# Mutating an antibody Fv against an FeS cluster biogenesis protein

A tyrosine on one of the target's helices sits at the heart of this site, met by aromatic rings from the antibody's heavy chain. The target is an FeS cluster biogenesis domain-containing protein from Candidatus Yanofskybacteria. All structures and outcomes here are a model's predictions, plausible but unmeasured.

Target sequence: MATLVGEIKGINNPELTIEVTGQAAEEIVKILYKNSARGLRIAVKGGGCSGMEYVIQLENGPHPTDTIFSGQIIIRDHVETYTIVIDPKSSAYVKGLQIDWEISNLSPRLVFKNPNARSSCSCGLSFDPKVKT

Starting antibody: VH: DVQLQESGPSLVKPSQTLSLTCSVTGDDFYGAATSWIRKFPGNRLEYMGYVNDDGDSGYNPSLKSRISITRDTSKNQYYLDLNSVTTEDTATYYCANFGLAYWGQGTLVTVSA VL: DIVLTQSPATLSVTPGNSVSLSCRASQSVINQLHWYQQKSHESPRLLIKYASHSLSGIPSRFRGRGRGTRFRLSINSVETEDFGMYFCQQAMYNPATFGGGTKLEIK

Predicted structure:
């Protein structure tokens, strides 16, 4: 339980690890319930201000080759489960990725901290890859 | 934490539209989407679709041409409309939310001449 | 659509004995499989989500396991209130689909 808050290993790819803060986990659970979604897909595509960009999508039909992360968090004394889905192509860019929730006056959002990036944009969605594809 | 209650007619004639209401009370901390599920005679369950907090809906493809799921936020009510019913639509209809953790009591709808 | 095949269709058991219910998916759903109980004249009750995660308030005698295409629900030391229907449901592919159910009845 405590190891499922913070660092999470892929169910079908245990070599791949991400970190999800408690604040981010709670917000992901809300997003999934609000939208009747099966998971939150995180992908990386070319573009953005630093060359690569995280894309967030609601997932309702993951592919068997996707990496599935199941996390748990206690919200109001109940254990809640959430799912993050990462495609094989994006997995090279998300090893050790930290997912957090940033609260600002105007736009609360998920933010991504990637230890494999040379730099990141101040928006929190773009990064410069450490390893070329 | 939430309670759901289905209401509507128990008898509908073939070719008519089946219209049901789900009334939701209690604490919905998450703003969860509301789904409709039906159970046919013989214990077969079928997921029908949902409507989310923003009013967007998703439907089972087998029903897509005949189904509409909507909501009225001022009344905290969610509606199922199923057009052009046949006797094969006879079933117990449930609404549910929170990833199907909470279900209404269900309402039996018979489609008969 | 993903077909879930539950077996056996009916399972007769003396209270105090343990049972195992099977659900097989026509293709991999990884861990996206849930278990429901439905007693006579009641609504379905979600017992287990994501193959093995019990909801709050579910007795510990209920345990789920499995991944991919094969899943089981175990009930240790069946109690009289456990008799009824049990359904598995996959949530990986649209539309979500349910198994045909297993009836657990007193022997």
């Amino acid at each position: 339980m405590a190891t499922l808050v913070g660092e999470i290993k892929g169910i079908n790819n245990p070599e791949l690890t991400i970190e999800v803060t408690g604040q981010a986990a709670e917000e992901i659970v809300k997003i999934l319930y609000k939208n009747s979604a099966r998971g939150l897909r995180i992908a990386v595509k070319g573009g953005g201000c630093s060359g690569m960009e995280y894309v967030i999508q609601l997932e309702n039909g993951p592919h068997p080759t996707d990496t599935i992360f199941s996390g748990q968090i206690i919200i109001r004394d109940h254990v809640e489960t959430y799912t993050i889905v990462i495609d094989p192509k994006s997995s090279a860019y998300v090893k050790g990725l930290q997912i957090d929730w940033e609260i600002s006056n105007l736009s609360p959002r998920l933010v991504f901290k990637n230890p494999n990036a040379r730099s990141s944009c101040s928006c929190g969605l773009s990064f410069d890859p450490k390893v070329k594809t | 934490d939430v309670q759901l209650q289905e209401s509507g007619p128990s008898l509908v004639k073939p070719s008519q539209t089946l219209s049901l209401t789900c009334s939701v009370t209690g604490d919905d901390f998450y703003g969860a989407a509301t789904s409709w599920i039906r159970k046919f005679p013989g214990n077969r369950l079928e997921y029908m679709g949902y409507v989310n907090d923003d009013g967007d809906s998703g439907y089972n493809p087998s029903l897509k041409s005949r189904i509409s799921i909507t909501r009225d936020t001022s009344k905290n009510q969610y509606y199922l409309d199923l057009n052009s019913v046949t006797t094969e639509d006879t079933a117990t209809y449930y609404c549910a939310n929170f990833g199907l953790a909470y279900w209404g009591q269900g309402t039996l709808v018979t489609v008969s001449a | 659509d993903i077909v879930l095949t539950q077996s056996p269709a009916t399972l007769s058991v003396t209270p105090g004995n343990s049972v195992s219910l099977s659900c097989r998916a026509s293709q991999s759903v990884i861990n996206q499989l849930h278990w429901y109980q439905q007693k006579s004249h009641e609504s379905p009750r979600l017992l287990i989500k994501y193959a093995s995660h019990s909801l709050s308030g579910i007795p510990s005698r209920f345990r789920g396991r499995g991944r991919g295409t094969r899943f089981r629900l175990s009930i240790n030391s069946v109690e009289t209130e456990d008799f009824g229907m049990y359904f598995c449901q996959q949530a990986m592919y649209n539309p979500a689909t349910f198994g045909g159910g297993t009836k657990l009845e007193i022997k």

Antibody residues are marked HC (heavy chain) or LC (light chain) and numbered sequentially along each chain. Initially, HC Tyr30 and HC Phe98 lie against that tyrosine, target Tyr33, while HC aspartates pair with target Lys34 and Arg76. The LC reaches target Arg38, Pro62, Ser70, Glu80 and Thr81.

## Round 1: HC Tyr30→Ile, HC Phe98→Trp, LC Met92→Leu

The predicted effect of these mutations on binding is detrimental, so the starting design remains the current lead. HC Tyr30 lies against target Val29, Lys30, Tyr33 and Ile75 and hydrogen-bonds to Glu80. Isoleucine lacks both ring and hydroxyl, a plausible cost, but the variant has no reliable placement and the other changes could contribute.

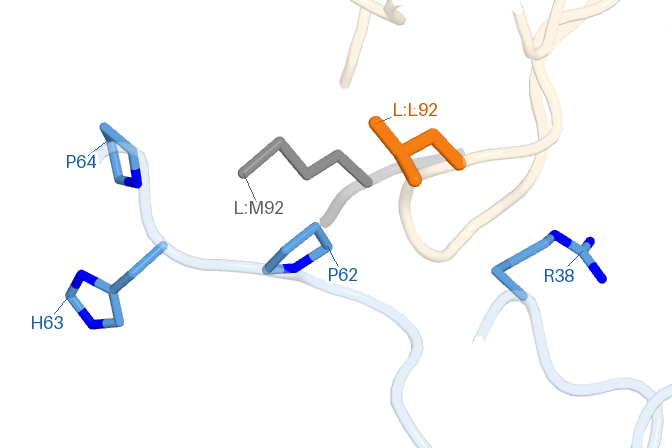
LC Met92→Leu near target Arg38, Pro62, His63 and Pro64, with the old side chain gray, the new one orange and the target blue. Here and below, any dashes link polar atoms that lie close in one sampled model; the text follows the consensus of the predictions, so the two can differ.

## Round 2: HC Ala32→Ile, HC Phe98→Trp, LC Met92→Asp

This combination is expected to bind far more loosely than the current lead, and its position is uncertain. LC Met92 rests on the target's Pro62–Pro64 stretch, where a short, charged aspartate may pack poorly. Both HC mutations also add bulk near target Tyr33.

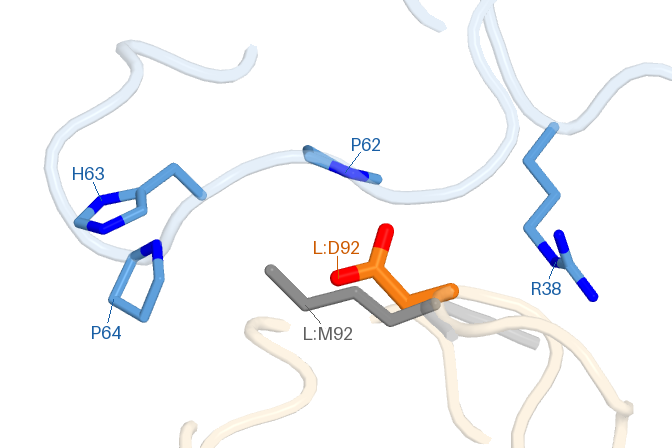
LC Met92→Asp, overlaid on the earlier pose, near target Arg38 and Pro62–Pro64.

## Round 3: HC Asp27→Thr, HC Ser35→Thr, LC Met92→Glu

The prediction classes this mutant as strongly affinity-reducing. No dependable structure emerges, but threonine cannot keep the salt bridge from HC Asp27 to target Arg76, and glutamate again brings charge toward the target's prolines. HC Ser35 only grazes target Ser36.

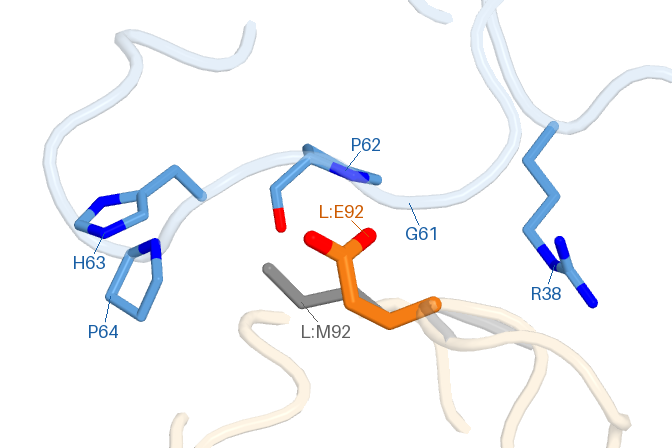
LC Met92→Glu, overlaid on the earlier pose, near target Arg38 and Gly61–Pro64.

## Round 4: LC Asn31→Leu, LC Tyr50→Gln

The computed effect of this pair is roughly neutral, and the current lead stays. LC position 31 trades a hydrogen bond to target Ser70 for nonpolar contact with target Ile11. LC Gln50 keeps the tyrosine's contact with target Thr81 and hydrogen-bonds to it and to Ser70, while LC Gln32 gains a bond to target Thr83. Extra hydrogen bonds need not improve a design, perhaps because polar groups must shed water to form them.

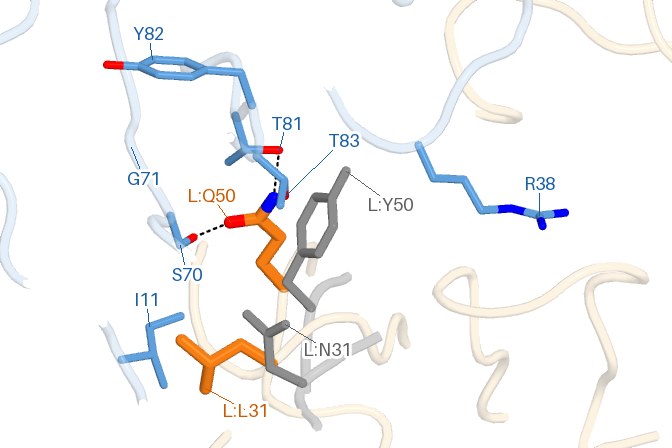
LC Tyr50→Gln and LC Asn31→Leu near target Ile11, Ser70, Thr81 and Thr83.

## Round 5: HC Asp27→Glu, HC Asp53→Tyr, LC Ala91→Leu

These changes give a much looser predicted binder than the current lead. Tyrosine removes the charge with which HC Asp53 pairs with target Lys34. Leucine may crowd target Arg38, which sits against LC Ala91 and bonds to its backbone. Without a trustworthy new structure, both explanations remain inferences.

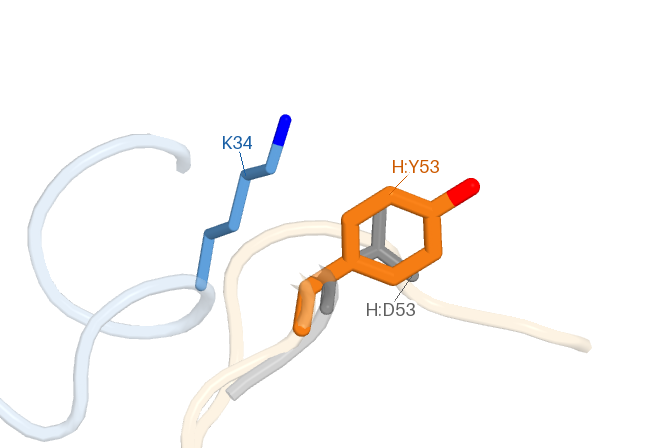
HC Asp53→Tyr, overlaid on the earlier pose, beside target Lys34.

## Round 6: HC Tyr30→Lys, HC Tyr50→Phe, LC Ser56→Glu

The modelled effect on binding is severely detrimental, and the new contacts are unresolved. HC Lys30 would replace a well-packed ring with a positive charge near the target's own Lys30. HC Tyr50 also loses its hydroxyl beside target Ser36, while LC Ser56 has only faint contact with target His78 and Val79 to lose.

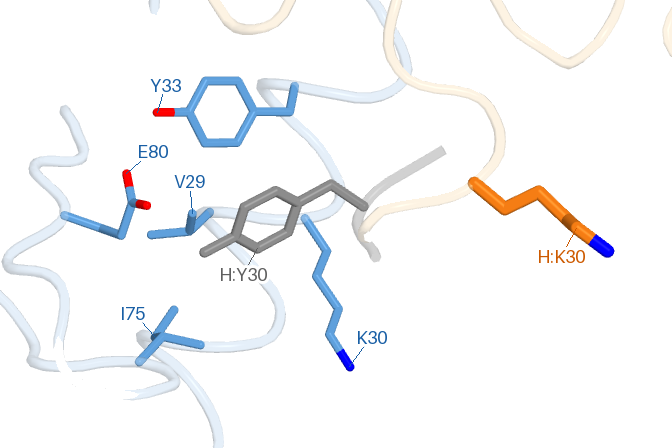
HC Tyr30→Lys, overlaid on the earlier pose, among target Val29, Lys30, Tyr33, Ile75 and Glu80.

## Round 7: HC Tyr30→Arg, HC Gly31→Arg, HC Tyr50→Trp

This mutant is predicted to be sharply affinity-reducing, and the model cannot settle on its placement. The arginines would approach target Lys30 and Lys34, so repulsion may compound the loss of the HC Tyr30 ring. Tryptophan also needs more room beside target Ser36.

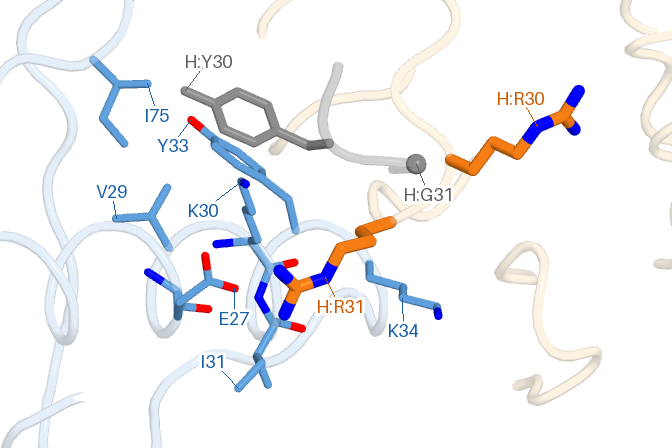
HC Tyr30→Arg and HC Gly31→Arg, overlaid on the earlier pose, near target Lys30, Tyr33 and Lys34.

## Round 8: HC Ser35→Thr, HC Phe98→Tyr, LC Met92→Leu

This variant is expected to bind about as tightly as the current lead and is not adopted. HC Thr35 still grazes target Ser36, and HC Tyr98 preserves the aromatic contact with target Tyr33. LC Leu92 keeps target Pro62 but lets go of His63 and Pro64, suggesting that those contacts are dispensable.

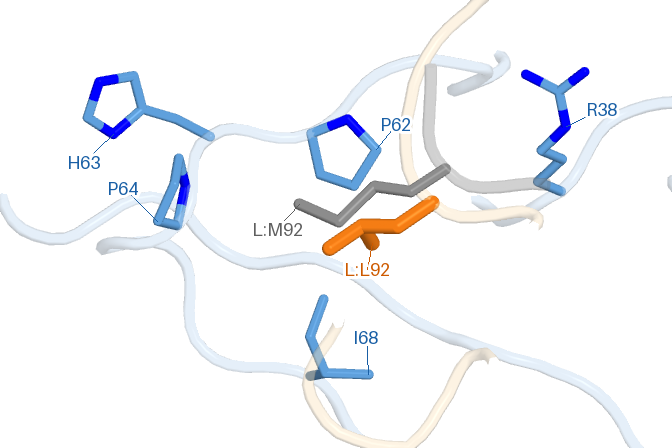
LC Met92→Leu near target Arg38, Pro62–Pro64 and Ile68.

## Round 9: HC Phe29→Gln, HC Gly99→Lys, LC Ser56→Arg

The effect on predicted binding is detrimental. HC Phe29 leans on target Lys30 and Arg76, whose long side chains offer a surface that probably suits a ring better than an amide. The other mutations add bulk and charge near target Tyr33 and His78, and the uncertain geometry leaves the cause open.

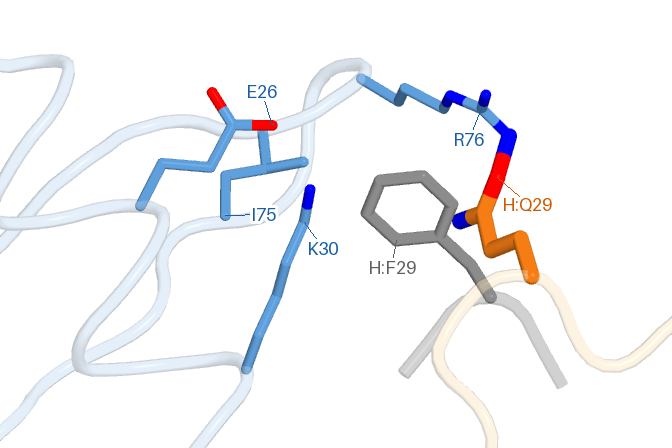
HC Phe29→Gln near target Glu26, Lys30, Ile75 and Arg76.

## Round 10: HC Asp53→Glu, LC Gln32→Lys, LC Met92→Leu

The prediction classes this mutant as strongly affinity-enhancing, and it becomes the current lead. Where LC Gln32 only skims the target, the longer LC Lys32 hydrogen-bonds to Ser70 and Thr81 on the target's strands. HC Glu53 keeps the salt bridge to target Lys34, and LC Leu92 rests on target Pro62.

Elsewhere, LC Lys49 and LC Tyr93 gain hydrogen bonds to the backbones of target Val79 and Pro62, respectively, while LC Ala91 loses its bond to target Arg38. The new lysine is an appealing explanation, but it is not tested alone.

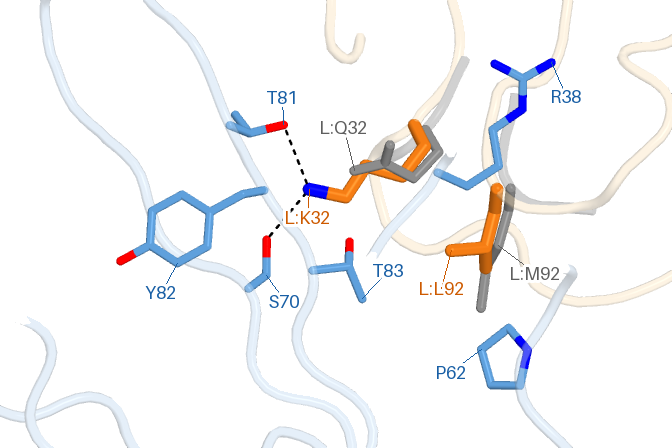
LC Met92→Leu and LC Gln32→Lys near target Pro62, Ser70 and Thr81, with the old binder overlaid on the new pose.

## Round 11: HC Tyr50→Arg, LC Ala91→Gly, LC Leu92→Ala

The computed effect on binding is heavily detrimental, with no credible arrangement of the complex. In the current lead, HC Tyr50 covers target Asn35 and Ser36 and bonds to the Asn35 backbone, a fit arginine may not reproduce. The LC mutations pare away nonpolar surface near target Arg38 and Pro62.

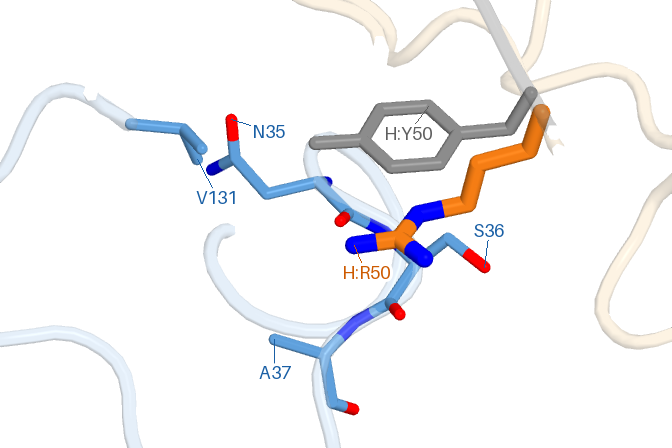
HC Tyr50→Arg, overlaid on the earlier pose, near target Asn35, Ser36 and Ala37.

## Round 12: HC Phe29→Ala, HC Asp56→Glu, LC Ile30→Tyr

The resulting antibody is modelled as a far looser binder than the current lead, and its orientation is unclear. Alanine probably gives up the packing of HC Phe29 against target Lys30, Ile75 and Arg76. Tyrosine may be too large where LC Ile30 meets target Ile11 and Ile68. HC Asp56 has no lasting contact to lose.

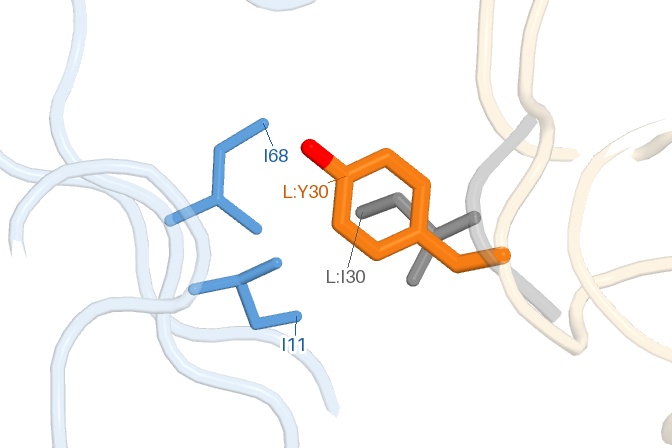
LC Ile30→Tyr beside target Ile11 and Ile68.

## Round 13: HC Phe98→Trp, HC Ala101→Ser

This mutant is predicted to be greatly affinity-enhancing, and both changes enter the current lead. The contacts do not explain why. HC Phe98 by now only brushes target Tyr33 and Glu80, and tryptophan touches target Tyr33 and Arg76 just as lightly. Neither residue at HC position 101 holds a steady contact. HC Tyr30 even leaves target Ile75, and LC Tyr93 loses its bond to target Pro62.

The same tryptophan appears in the setbacks of rounds 1 and 2, a reason not to judge a mutation by its companions.

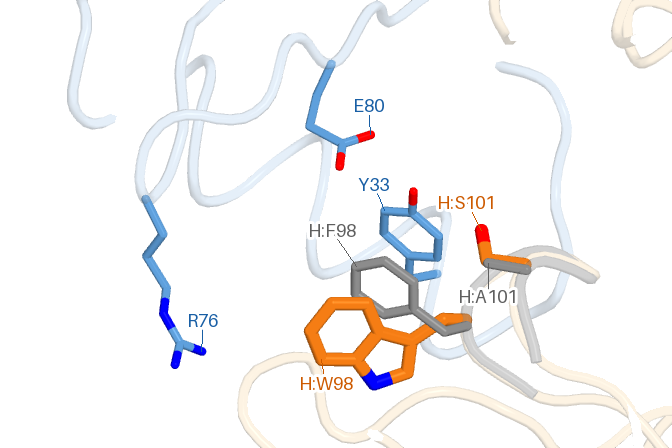
HC Phe98→Trp and HC Ala101→Ser with target Tyr33, Arg76 and Glu80.

## Round 14: HC Asp54→Trp, LC Leu92→Ala

The expected effect of this pair on binding is strongly detrimental. Tryptophan cannot form the salt bridge that HC Asp54 makes with target Lys34, and alanine may fall short of target Pro62. Either could matter, and the variant cannot be positioned reliably.

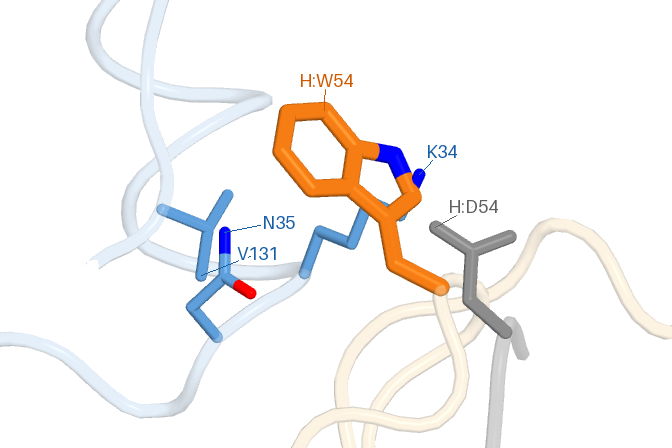
HC Asp54→Trp, overlaid on the earlier pose, near target Lys34, Asn35 and Val131.

## Round 15: HC Phe29→Gln, HC Gly99→Val, LC Gln32 (now Lys32)→His

This set yields a much looser predicted binder than the current lead. HC Gln29 scarcely reaches target Ile75 and Arg76, and LC His32 loses the lysine's bonds to target Ser70 and Thr81. HC Asp27 also parts from target Arg76, and HC Ala32 and HC Ala33 from target Tyr33, suggesting that their loop shifts.

The gains apparently fail to compensate: HC Val99 meets target Tyr33, HC Trp98 meets target Ser36 and Arg38, and LC Ala91 recovers its bond to that arginine.

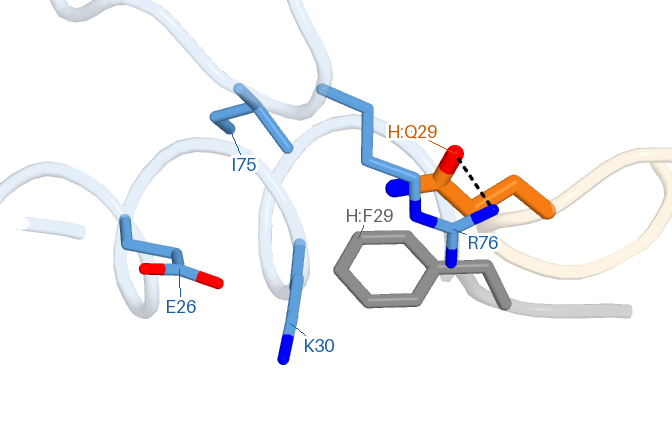
HC Phe29→Gln with target Glu26, Lys30, Ile75 and Arg76.

## Round 16: HC Gly31→Asn, HC Thr34→Trp, LC Asn31→Asp

The model classes this mutant as affinity-enhancing, and it becomes the current lead. Neither new HC residue steadily touches the target, and LC Asp31 only skims target Ser70 and Thr81, so the benefit may come indirectly from a reshaped loop. HC Asp28 takes over the salt bridge to target Arg76 from HC Asp27. HC Tyr30 trades packing against target Lys30 for Glu80, and HC Ala32 moves from target Tyr33 to Lys34.

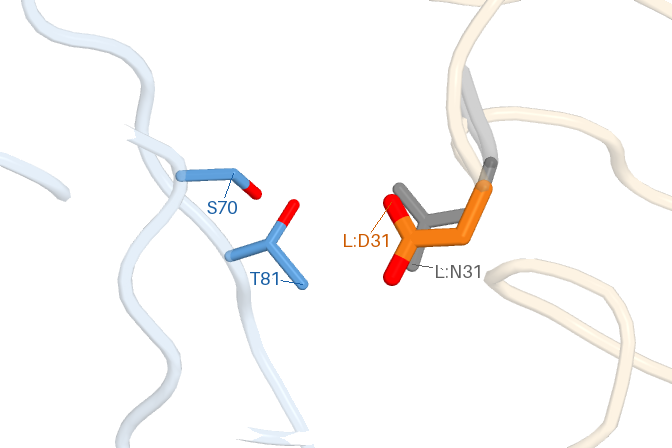
LC Asn31→Asp beside target Ser70 and Thr81.

## The final design

The best design combines the mutations of rounds 10, 13 and 16 and is predicted to bind far better than the start.

Final antibody: VH: DVQLQESGPSLVKPSQTLSLTCSVTGDDFYNAAWSWIRKFPGNRLEYMGYVNEDGDSGYNPSLKSRISITRDTSKNQYYLDLNSVTTEDTATYYCANWGLSYWGQGTLVTVSA VL: DIVLTQSPATLSVTPGNSVSLSCRASQSVIDKLHWYQQKSHESPRLLIKYASHSLSGIPSRFRGRGRGTRFRLSINSVETEDFGMYFCQQALYNPATFGGGTKLEIK

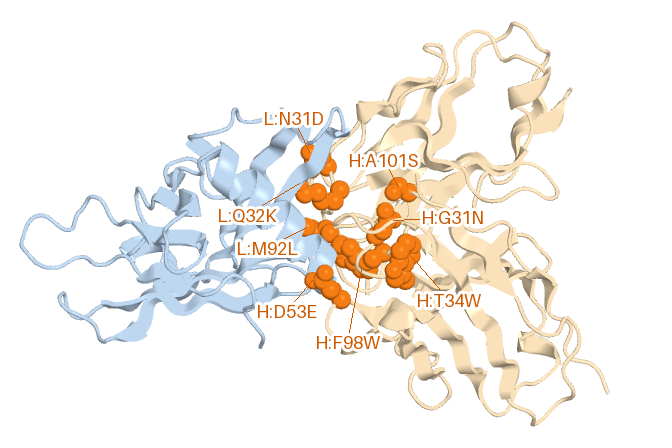
The final complex, with the target pale blue, the binder pale orange and side chains that differ from the start as orange spheres.

## What this target wants from a binder

The predictions favor aromatic side chains around target Tyr33. In the final design, HC Phe29 spreads along the target helix, HC Tyr30 also bonds to target Glu80, and HC Trp98 extends across target Ser36, Ala37 and Arg38. HC Tyr50 and HC Asn52 cover target Ser36 and Asn35.

Around these rings, the predictions favor complementary polar groups: an acid facing target Arg76, LC Lys49 opposite target Glu80, and a long donor, LC Lys32, reaching target Ser70 and Thr81. Acids at HC positions 53 and 54 persist in every lead, although their salt bridges to target Lys34 are absent from the final model. Medium-sized nonpolar residues suit LC position 30, on target Ile11, and LC position 92, on target Pro62, while the backbones of LC Ala91 and LC Tyr93 join LC Asn94 in holding target Arg38.

The predictions disfavor removing the rings at HC positions 29 and 30, replacing HC Tyr50, swapping the acids near target Lys34 for aromatics, and placing an acid or alanine at LC position 92. Because every round combines mutations, each of these preferences remains an inference.